An antibody Fv against the Pathogenicity locus protein

The starting design is an antibody Fv that sits across a mostly helical face of the Pathogenicity locus protein and an adjoining loop.

Target: MAFSELEKEQLLQLKYVGDKIIERLQQMELDSFEKLRNSNLDEILNKGALLTGSSCWKNSHQAKTAIQNILAWVNQS

Starting design: VH: QVQLVQSGAEVKKPGASVKVSCKASGYTILRFAMNWVRQAPGQGLEWMGNIYPGFGDTNYNEKFKNRVTMTRDTSTSTVYMELSSLRSEDTAVYYCARDSRTGFAYWGQGTLVTVSS VL: DIVMTQSPDSLAVSLGERATINCKSSQSLYDEDSDITYLTWYQQKPGQPPKLLIYWASNRESGVPDRFSGSGSGTDFTLTISSLQAEDVAVYYCQNDNVDPSTFGGGTKVEIK

Modelled complex:
């Protein structure tokens, strides 16, 4: 399953969020707003580090801030 | 539409603390980080940190980390910046500025904090 | 911390002439994941908060006149006012909005010659 076109469009409006961040979320099976709401920042950053085999992604300011922006967006009702 | 209204000017003595408020209207504060930026008289702009009001998560400029606290009250759509152990060099205008994908598009009017003995 | 260096510190330009402001960052402001360069330009007049002019190095904010343009990439950026107007007298700041902490250039004061 993957983000809907509407979900993807909304995420791409967020600071530091591009196609690469969205692709990585889908590879982590965090591919819907519902799944993102059931996760948290540390979990997502750790999954990203495992996926890439590197802590560089986990420690990136841009990656951290992108995920914070995504979580703020999807958790607003 | 989007409007950020800050608390009024303050005069403080060295060693005191100041708490500046920033009330937001025209959007939900839950979706956007709020930044704090200061400007000493005749000087440039200095980013102090931000808060994500929905979670309360903060990111502080290391320069201020031990003296700054950012908080929020989501029921009043208000964020706060508190700076402690004030020094004369903390005399500045303090701005709140809402983050967005394009940068700091919305700014409060500024709050002058004067630190003098 | 990324150092943002603006030049010149002040600039006097005749009405209707071109004003050019340079900004250099100590590191690239390009974000590969979003394919965006997070360099922002602000205008500030006395007693007012900064006003966003240019985002992503070259995009004009809504309501900003066409005479303002931004260019550059990586570490070298330029703000151009193609035909200076009286209301353009202000201090202009570039901003690193890519790497924490966000940092600003020292400002460029633009005056009428």
């Amino acid at each position: 399953m993957a983000f809907s076109e509407l979900e993807k469009e909304q995420l791409l409006q967020l600071k530091y969020v591009g196609d690469k961040i969205i692709e990585r979320l889908q590879q982590m099976e965090l591919d819907s707003f519902e799944k993102l709401r059931n996760s948290n920042l540390d979990e997502i950053l750790n999954k990203g580090a495992l996926l890439t085999g590197s802590s560089c992604w986990k420690n990136s300011h841009q990656a951290k801030t992108a995920i914070q922006n995504i979580l703020a967006w999807v958790n607003q009702s | 539409q989007v409007q950020l209204v800050q608390s009024g000017a303050e005069v403080k003595k060295p060693g005191a603390s100041v708490k500046v408020s920033c009330k937001a209207s025209g959007y939900t504060i839950l979706r956007f980080a709020m930044n704090w930026v200061r400007q000493a008289p005749g000087q440039g702009l200095e980013w102090m940190g931000n808060i994500y009001p929905g979670f309360g998560d903060t990111n502080y400029n290391e320069k201020f980390k031990n003296r700054v606290t950012m908080t929020r009250d989501t029921s009043t759509s208000t964020v706060y910046m508190e700076l402690s152990s004030l020094r004369s060099e903390d005399t500045a205008v303090y701005y709140c500025a809402r983050d967005s994908r394009t940068g700091f598009a919305y700014w409060g009017q500024g709050t002058l904090v004067t630190v003098s003995s | 911390d990324i150092v943002m260096t603006q030049s010149p510190d002040s600039l006097a330009v005749s009405l209707g002439e071109r004003a050019t402001i340079n900004c250099k960052s100590s590191q690239s402001l390009y974000d590969e994941d979003s394919d965006i360069t997070y360099l922002t330009w602000y205008q500030q007049k006395p007693g007012q908060p900064p006003k966003l002019l240019i985002y992503w190095a070259s995009n004009r904010e809504s309501g900003v006149p066409d005479r303002f343009s931004g260019s550059g990439s990586g570490t070298d950026f330029t703000l151009t006012i193609s035909s200076l107007q009286a209301e353009d007298v202000a201090v202009y700041y570039c901003q690193n909005d890519n790497v924490d902490p966000s940092t600003f250039g020292g400002g460029t004061k633009v005056e009428i010659k």

Every structure and outcome here is a computed prediction, and none was measured. Numbering is sequential along each chain; H: and L: mark the heavy and light chains, and target residues have no prefix.

At the loop, K15 forms salt bridges with H:D99 and L:D97, while L:Y38 and L:D97 hydrogen-bond to Y16. On the helices, the light chain reaches K20, R24, H61 and Q62, and the heavy chain covers the stretch from Q68 to Q76.

The first mutant has T to N at position H:28, L to M at H:30, R to Y at H:31 and S to R at H:100. Predicted affinity decreases sharply. H:R31 originally lies against W73 and Q76 and hydrogen-bonds to the W73 backbone. The mutant cannot be placed reliably, so losing that grip, or bringing an arginine near the positive K15, is only a possible cause.

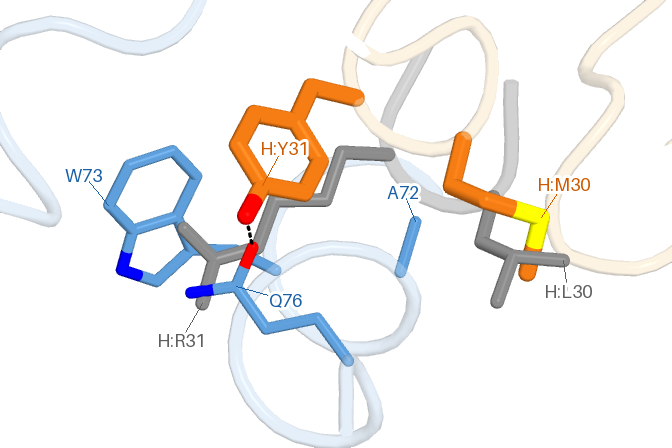
R to Y at H:31 and L to M at H:30 near A72, W73 and Q76, with old side chains gray, new ones orange and target residues blue. Each close-up shows one of several predicted models, with close polar atoms joined by dashes; the discussion ignores those that don't recur across predictions.

With D to R at position H:57 and D to Y at H:99, predicted affinity is about unchanged. The tyrosine gives up the K15 salt bridge but rests against that lysine and hydrogen-bonds to N69, while H:R57 settles onto Q68. These contacts may offset the lost charge pair. The starting design stays.

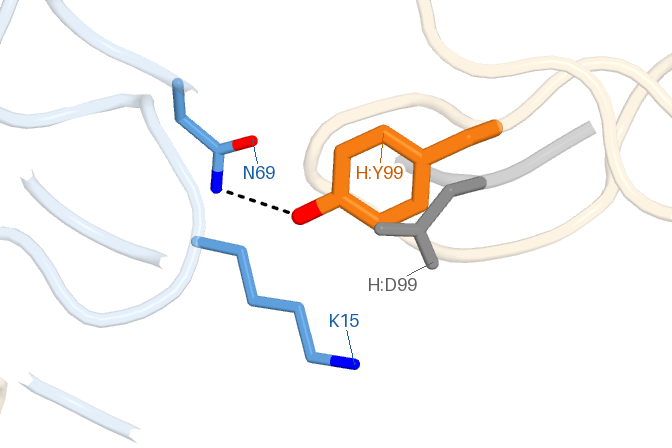
D to Y at H:99, with K15 and N69.

T to E at position H:28 with L to F at H:30 also leaves predicted affinity about level, and neither is kept. The glutamate only grazes Q76, as the threonine did, and the phenylalanine trades the leucine's packing on Q76 for glancing contact with A72 and Q76.

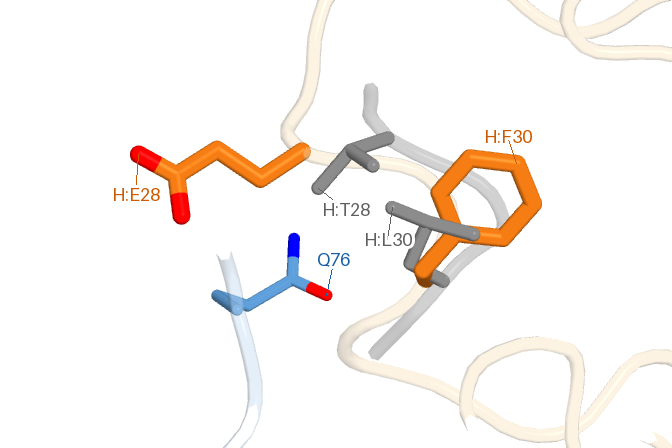
L to F at H:30 and T to E at H:28, beside Q76.

Next come S to N at position L:34 and D to K at L:97, and predicted affinity decreases greatly. The serine only brushes the target loop, whereas L:D97 holds both K15 and Y16. No dependable pose emerges, but repulsion between the new lysine and K15 is a reasonable suspicion.

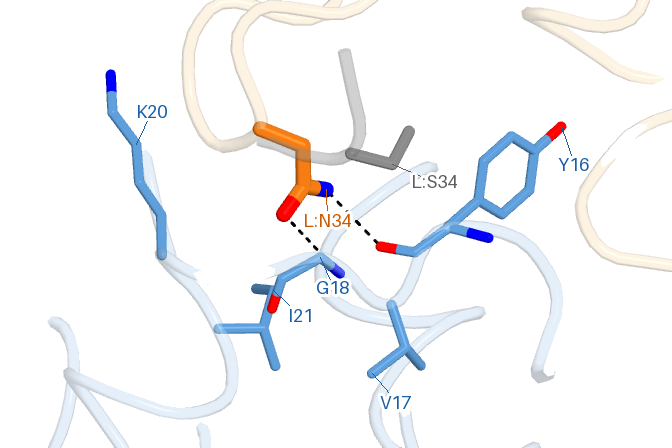
S to N at L:34, near Y16, V17 and G18.

Combining D to W at position H:99 with D to Q at L:33 decreases predicted affinity. The acidic partners of K15 and R24 go together, and the new contacts are uncertain. Since a mutant with tyrosine at H:99 holds level, tryptophan's greater bulk or the second lost charge may be the difference.

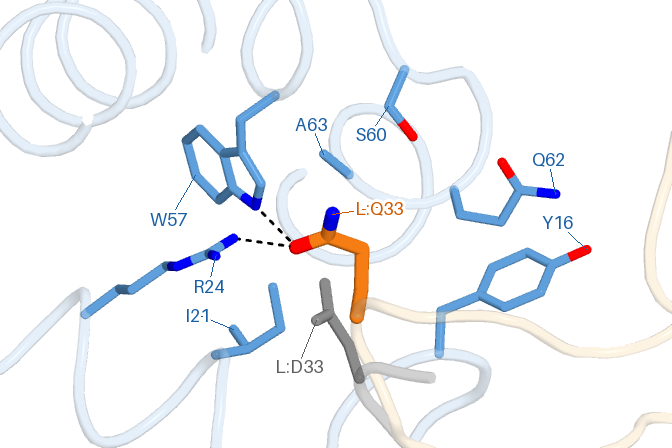
D to Q at L:33, with Y16, I21, R24 and Q62.

For Y to R at position L:38 plus D to T at L:97, predicted affinity again decreases. Both original residues engage K15 and Y16. The mutant's placement is unresolved, though removing a ring and an acid while adding positive charge would plausibly suit the lysine poorly.

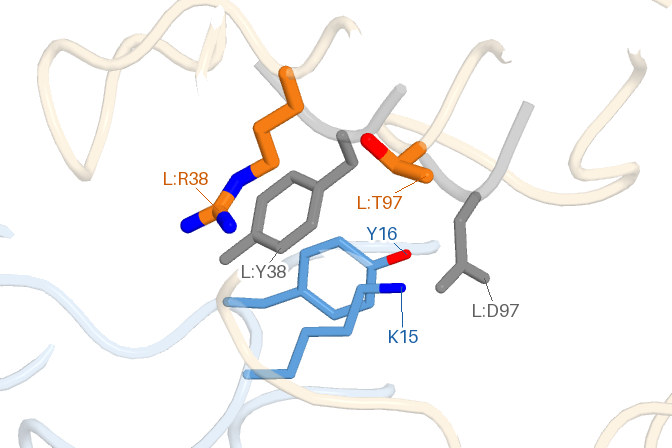
Y to R at L:38 and D to T at L:97, with K15 and Y16.

Another mutant carries D to W at position H:99, R to L at H:101, F to Y at H:104 and N to L at L:98. Its predicted affinity decreases. It replaces three side chains around K15 and the asparagine that hydrogen-bonds to Q62. Without a trustworthy pose, their effects cannot be separated.

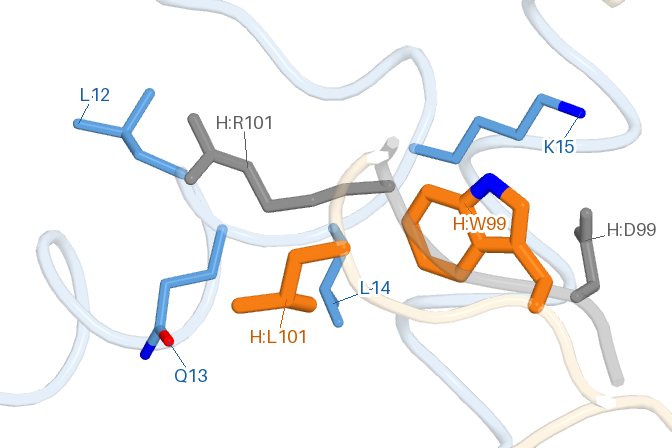
R to L at H:101 and D to W at H:99, beside L12 through K15.

D to G at position H:57 and N to S at H:59 make little difference to predicted affinity. Both original side chains merely skim the helix around Q68; the glycine loses touch, and the serine still skims K64 and Q68. Little seems to rest on them here, and the starting design remains the best design so far.

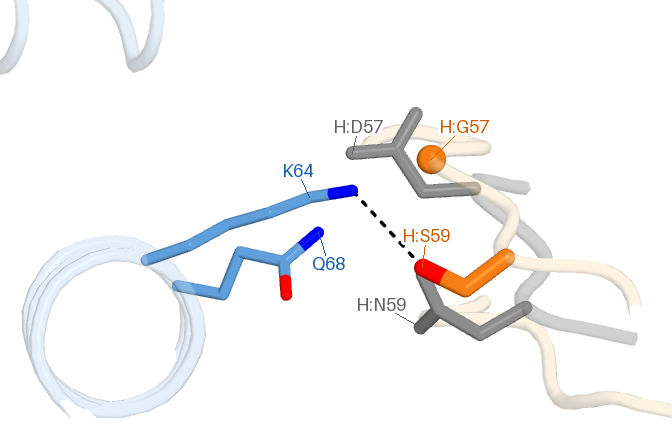
N to S at H:59 and D to G at H:57, near K64 and Q68.

With T to Q at position H:28 and D to V at L:100, predicted affinity increases. H:Q28 makes no lasting contact, and L:V100 lies against H61 as the aspartate did. An uncharged neighbor may suit that histidine, but the contacts do not clearly explain the gain. Both substitutions are carried forward.

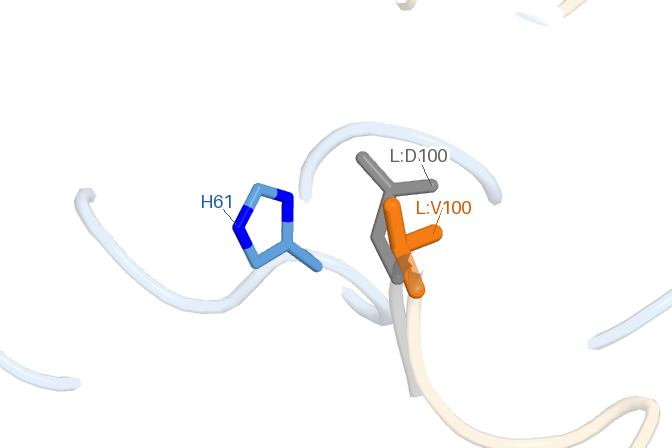
D to V at L:100, beside H61.

On that background, D to Q at position H:99 with V to Y at L:100 decreases predicted affinity. The glutamine still touches K15 but cannot form a salt bridge, and the tyrosine keeps the H61 contact. Unlike tyrosine at H:99, glutamine gains no bond to N69, which may leave the loss uncompensated, although the larger residue at L:100 could also contribute.

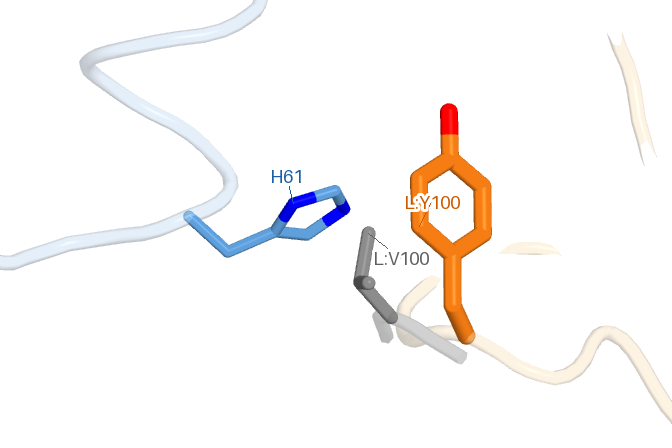
V to Y at L:100, beside H61.

Now take F to V at position H:55, D to L at H:57, R to N at H:101 and F to D at H:104. Predicted affinity decreases. H:V55 loses the packing on L71 and N75, while H:L57 meets Q68 and H:Y52 leaves it. H:N101 stays on the target. H:D104 loses a faint contact with K15, and replacing a ring with a charge might also unsettle the antibody's own loop.

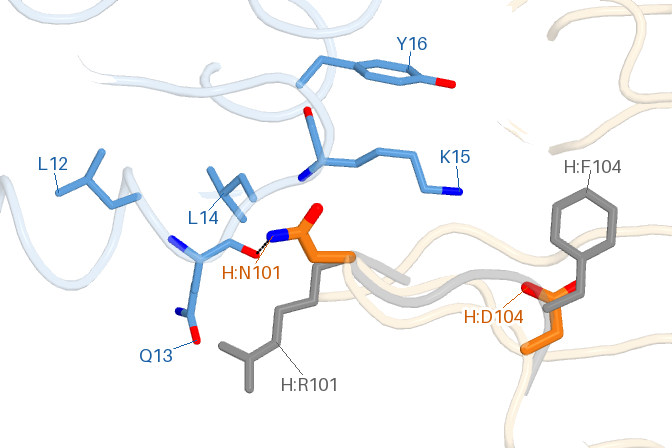
R to N at H:101 and F to D at H:104, with L12 through Y16.

R to Y at position H:31 together with D to V at H:99 brings a large decrease in predicted affinity. The arginine on W73 and Q76 and an acid on K15 are both gone, and no reliable pose remains. Both mutants with H:Y31 fare very badly, which suggests the arginine matters, though neither isolates it.

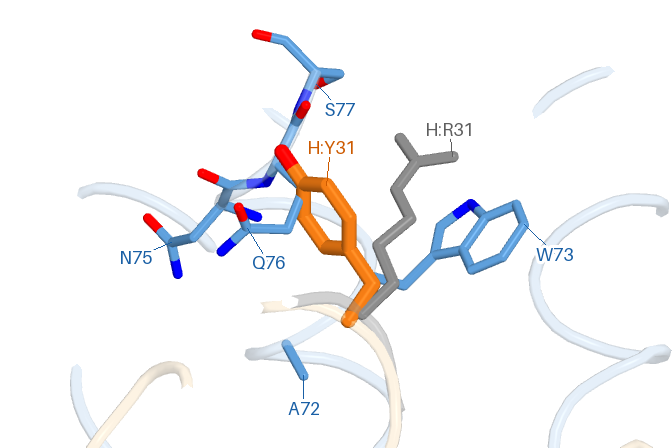
R to Y at H:31, laid onto the earlier design's pose, near W73 and Q76.

When D to G at position H:99 is paired with Y to K at L:38, predicted affinity decreases steeply. K15 loses a salt-bridge partner, and the ring that covers K15 and Y16 becomes another positive charge. That probably disrupts recognition of the loop, though the modelled arrangement is too uncertain to show it.

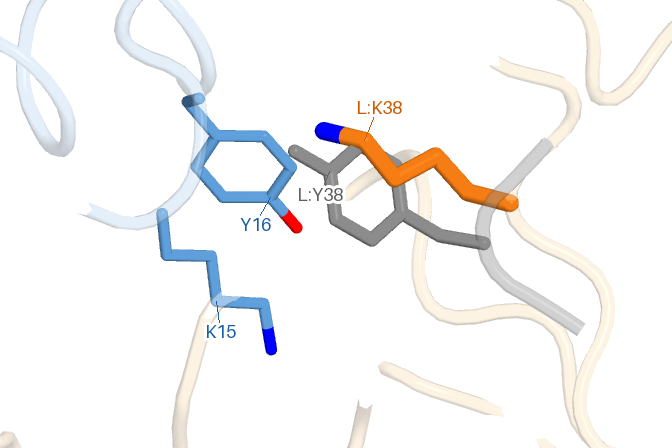
Y to K at L:38, with K15 and Y16.

R to P at position H:101 and E to D at L:32 together increase predicted affinity. Where the glutamate hardly reaches K20, the shorter aspartate makes a salt bridge, presumably because its charge is better placed. The proline rests on L14 and K15 instead of Q13 and K15, and removes a positive charge near that lysine. Either could help, and both join the best design so far.

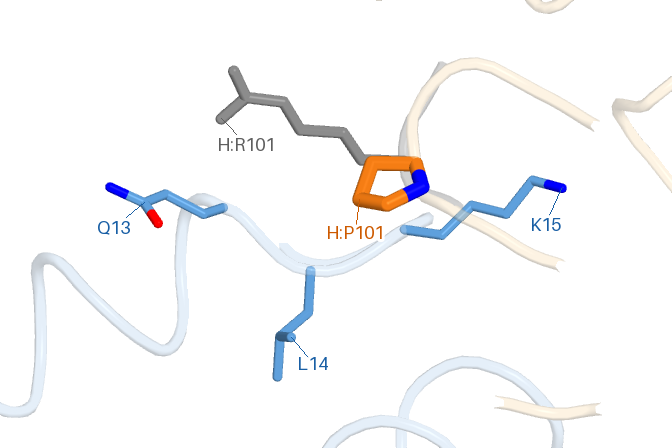
R to P at H:101, beside Q13, L14 and K15.

After S to D at position H:100 and V to P at L:99, predicted affinity increases again. The valine only grazes Q62, whereas the proline nestles among Y16, H61, Q62 and T65. H:D100 keeps the serine's backbone hydrogen bond to K15 and adds negative charge nearby. Closer fit and better charge matching may both contribute, even as H:P101 loses its packing. Both substitutions are kept.

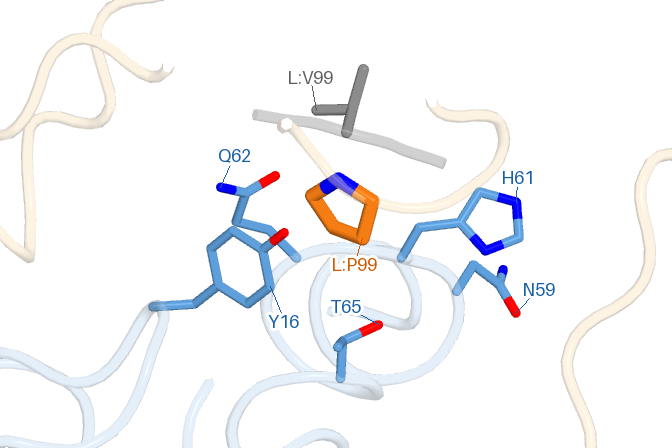
V to P at L:99, among Y16, H61, Q62 and T65.

The next mutant combines Q to I at position H:28, I to F at H:29, F to S at H:55 and I to K at L:36. Predicted affinity increases, and all four are retained. H:I28 now rests against Q76 and H:P101 returns to K15, while the other three new residues make no stable target contact. The isoleucine is a plausible but unproven contributor. The packing of H:F55 on L71 and N75 appears dispensable, which cautions against blaming H:V55 for the earlier decrease.

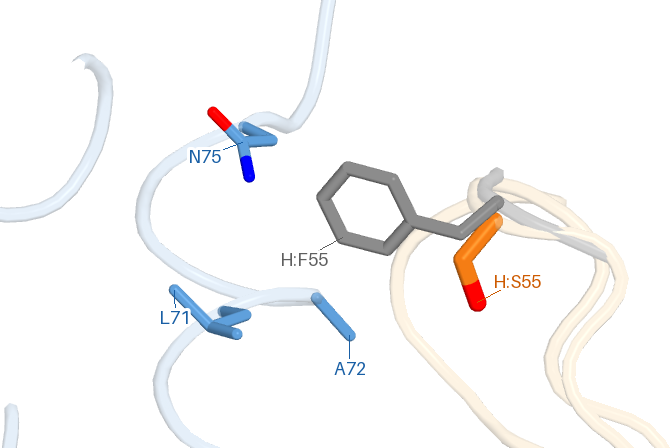
F to S at H:55, near L71, A72 and N75.

That mutant is the best design overall, with a confidently modelled interface and a large increase in predicted affinity over the start.

Final design: VH: QVQLVQSGAEVKKPGASVKVSCKASGYIFLRFAMNWVRQAPGQGLEWMGNIYPGSGDTNYNEKFKNRVTMTRDTSTSTVYMELSSLRSEDTAVYYCARDDPTGFAYWGQGTLVTVSS VL: DIVMTQSPDSLAVSLGERATINCKSSQSLYDDDSDKTYLTWYQQKPGQPPKLLIYWASNRESGVPDRFSGSGSGTDFTLTISSLQAEDVAVYYCQNDNPVPSTFGGGTKVEIK

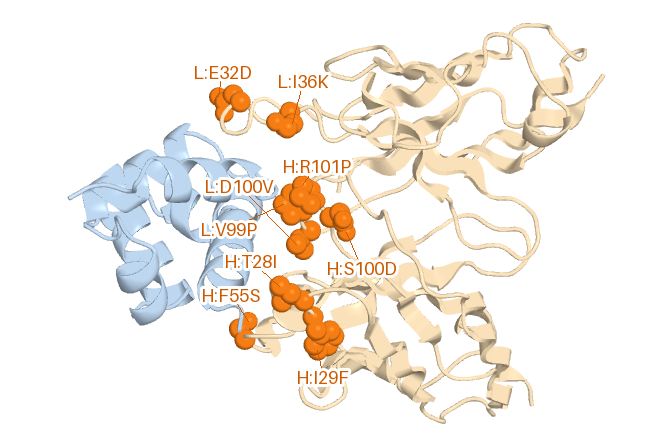
The whole final complex, with the target pale blue, the binder pale orange and side chains that differ from the start as orange spheres.

The predictions favor a binder that meets the target's lysines with acids. K15 takes salt bridges from H:D99 and L:D97 and a backbone hydrogen bond from H:D100. K20 pairs with L:D32, while L:D33 hydrogen-bonds to the backbone from G18 to I21. Tyrosine at L:38 supplies both a ring and a hydrogen bond for Y16.

Around that core, they favor compact nonpolar side chains: proline at L:99 between Y16 and the helix, valine at L:100 on H61, proline at H:101 on K15 and isoleucine at H:28 on Q76. H:R31 stays on W73 and Q76, and H:Y52, H:N59 and L:N98 offer hydrogen bonds to the helix amides N69, Q68 and Q62.

Because substitutions always come in groups, these preferences are inferences. The predictions argue against new positive charge at L:38, L:97 or H:100, all close to K15, and against tyrosine at H:31. They also discourage giving up the acid at H:99, where only the mutant with tyrosine and its added bond to N69 holds level.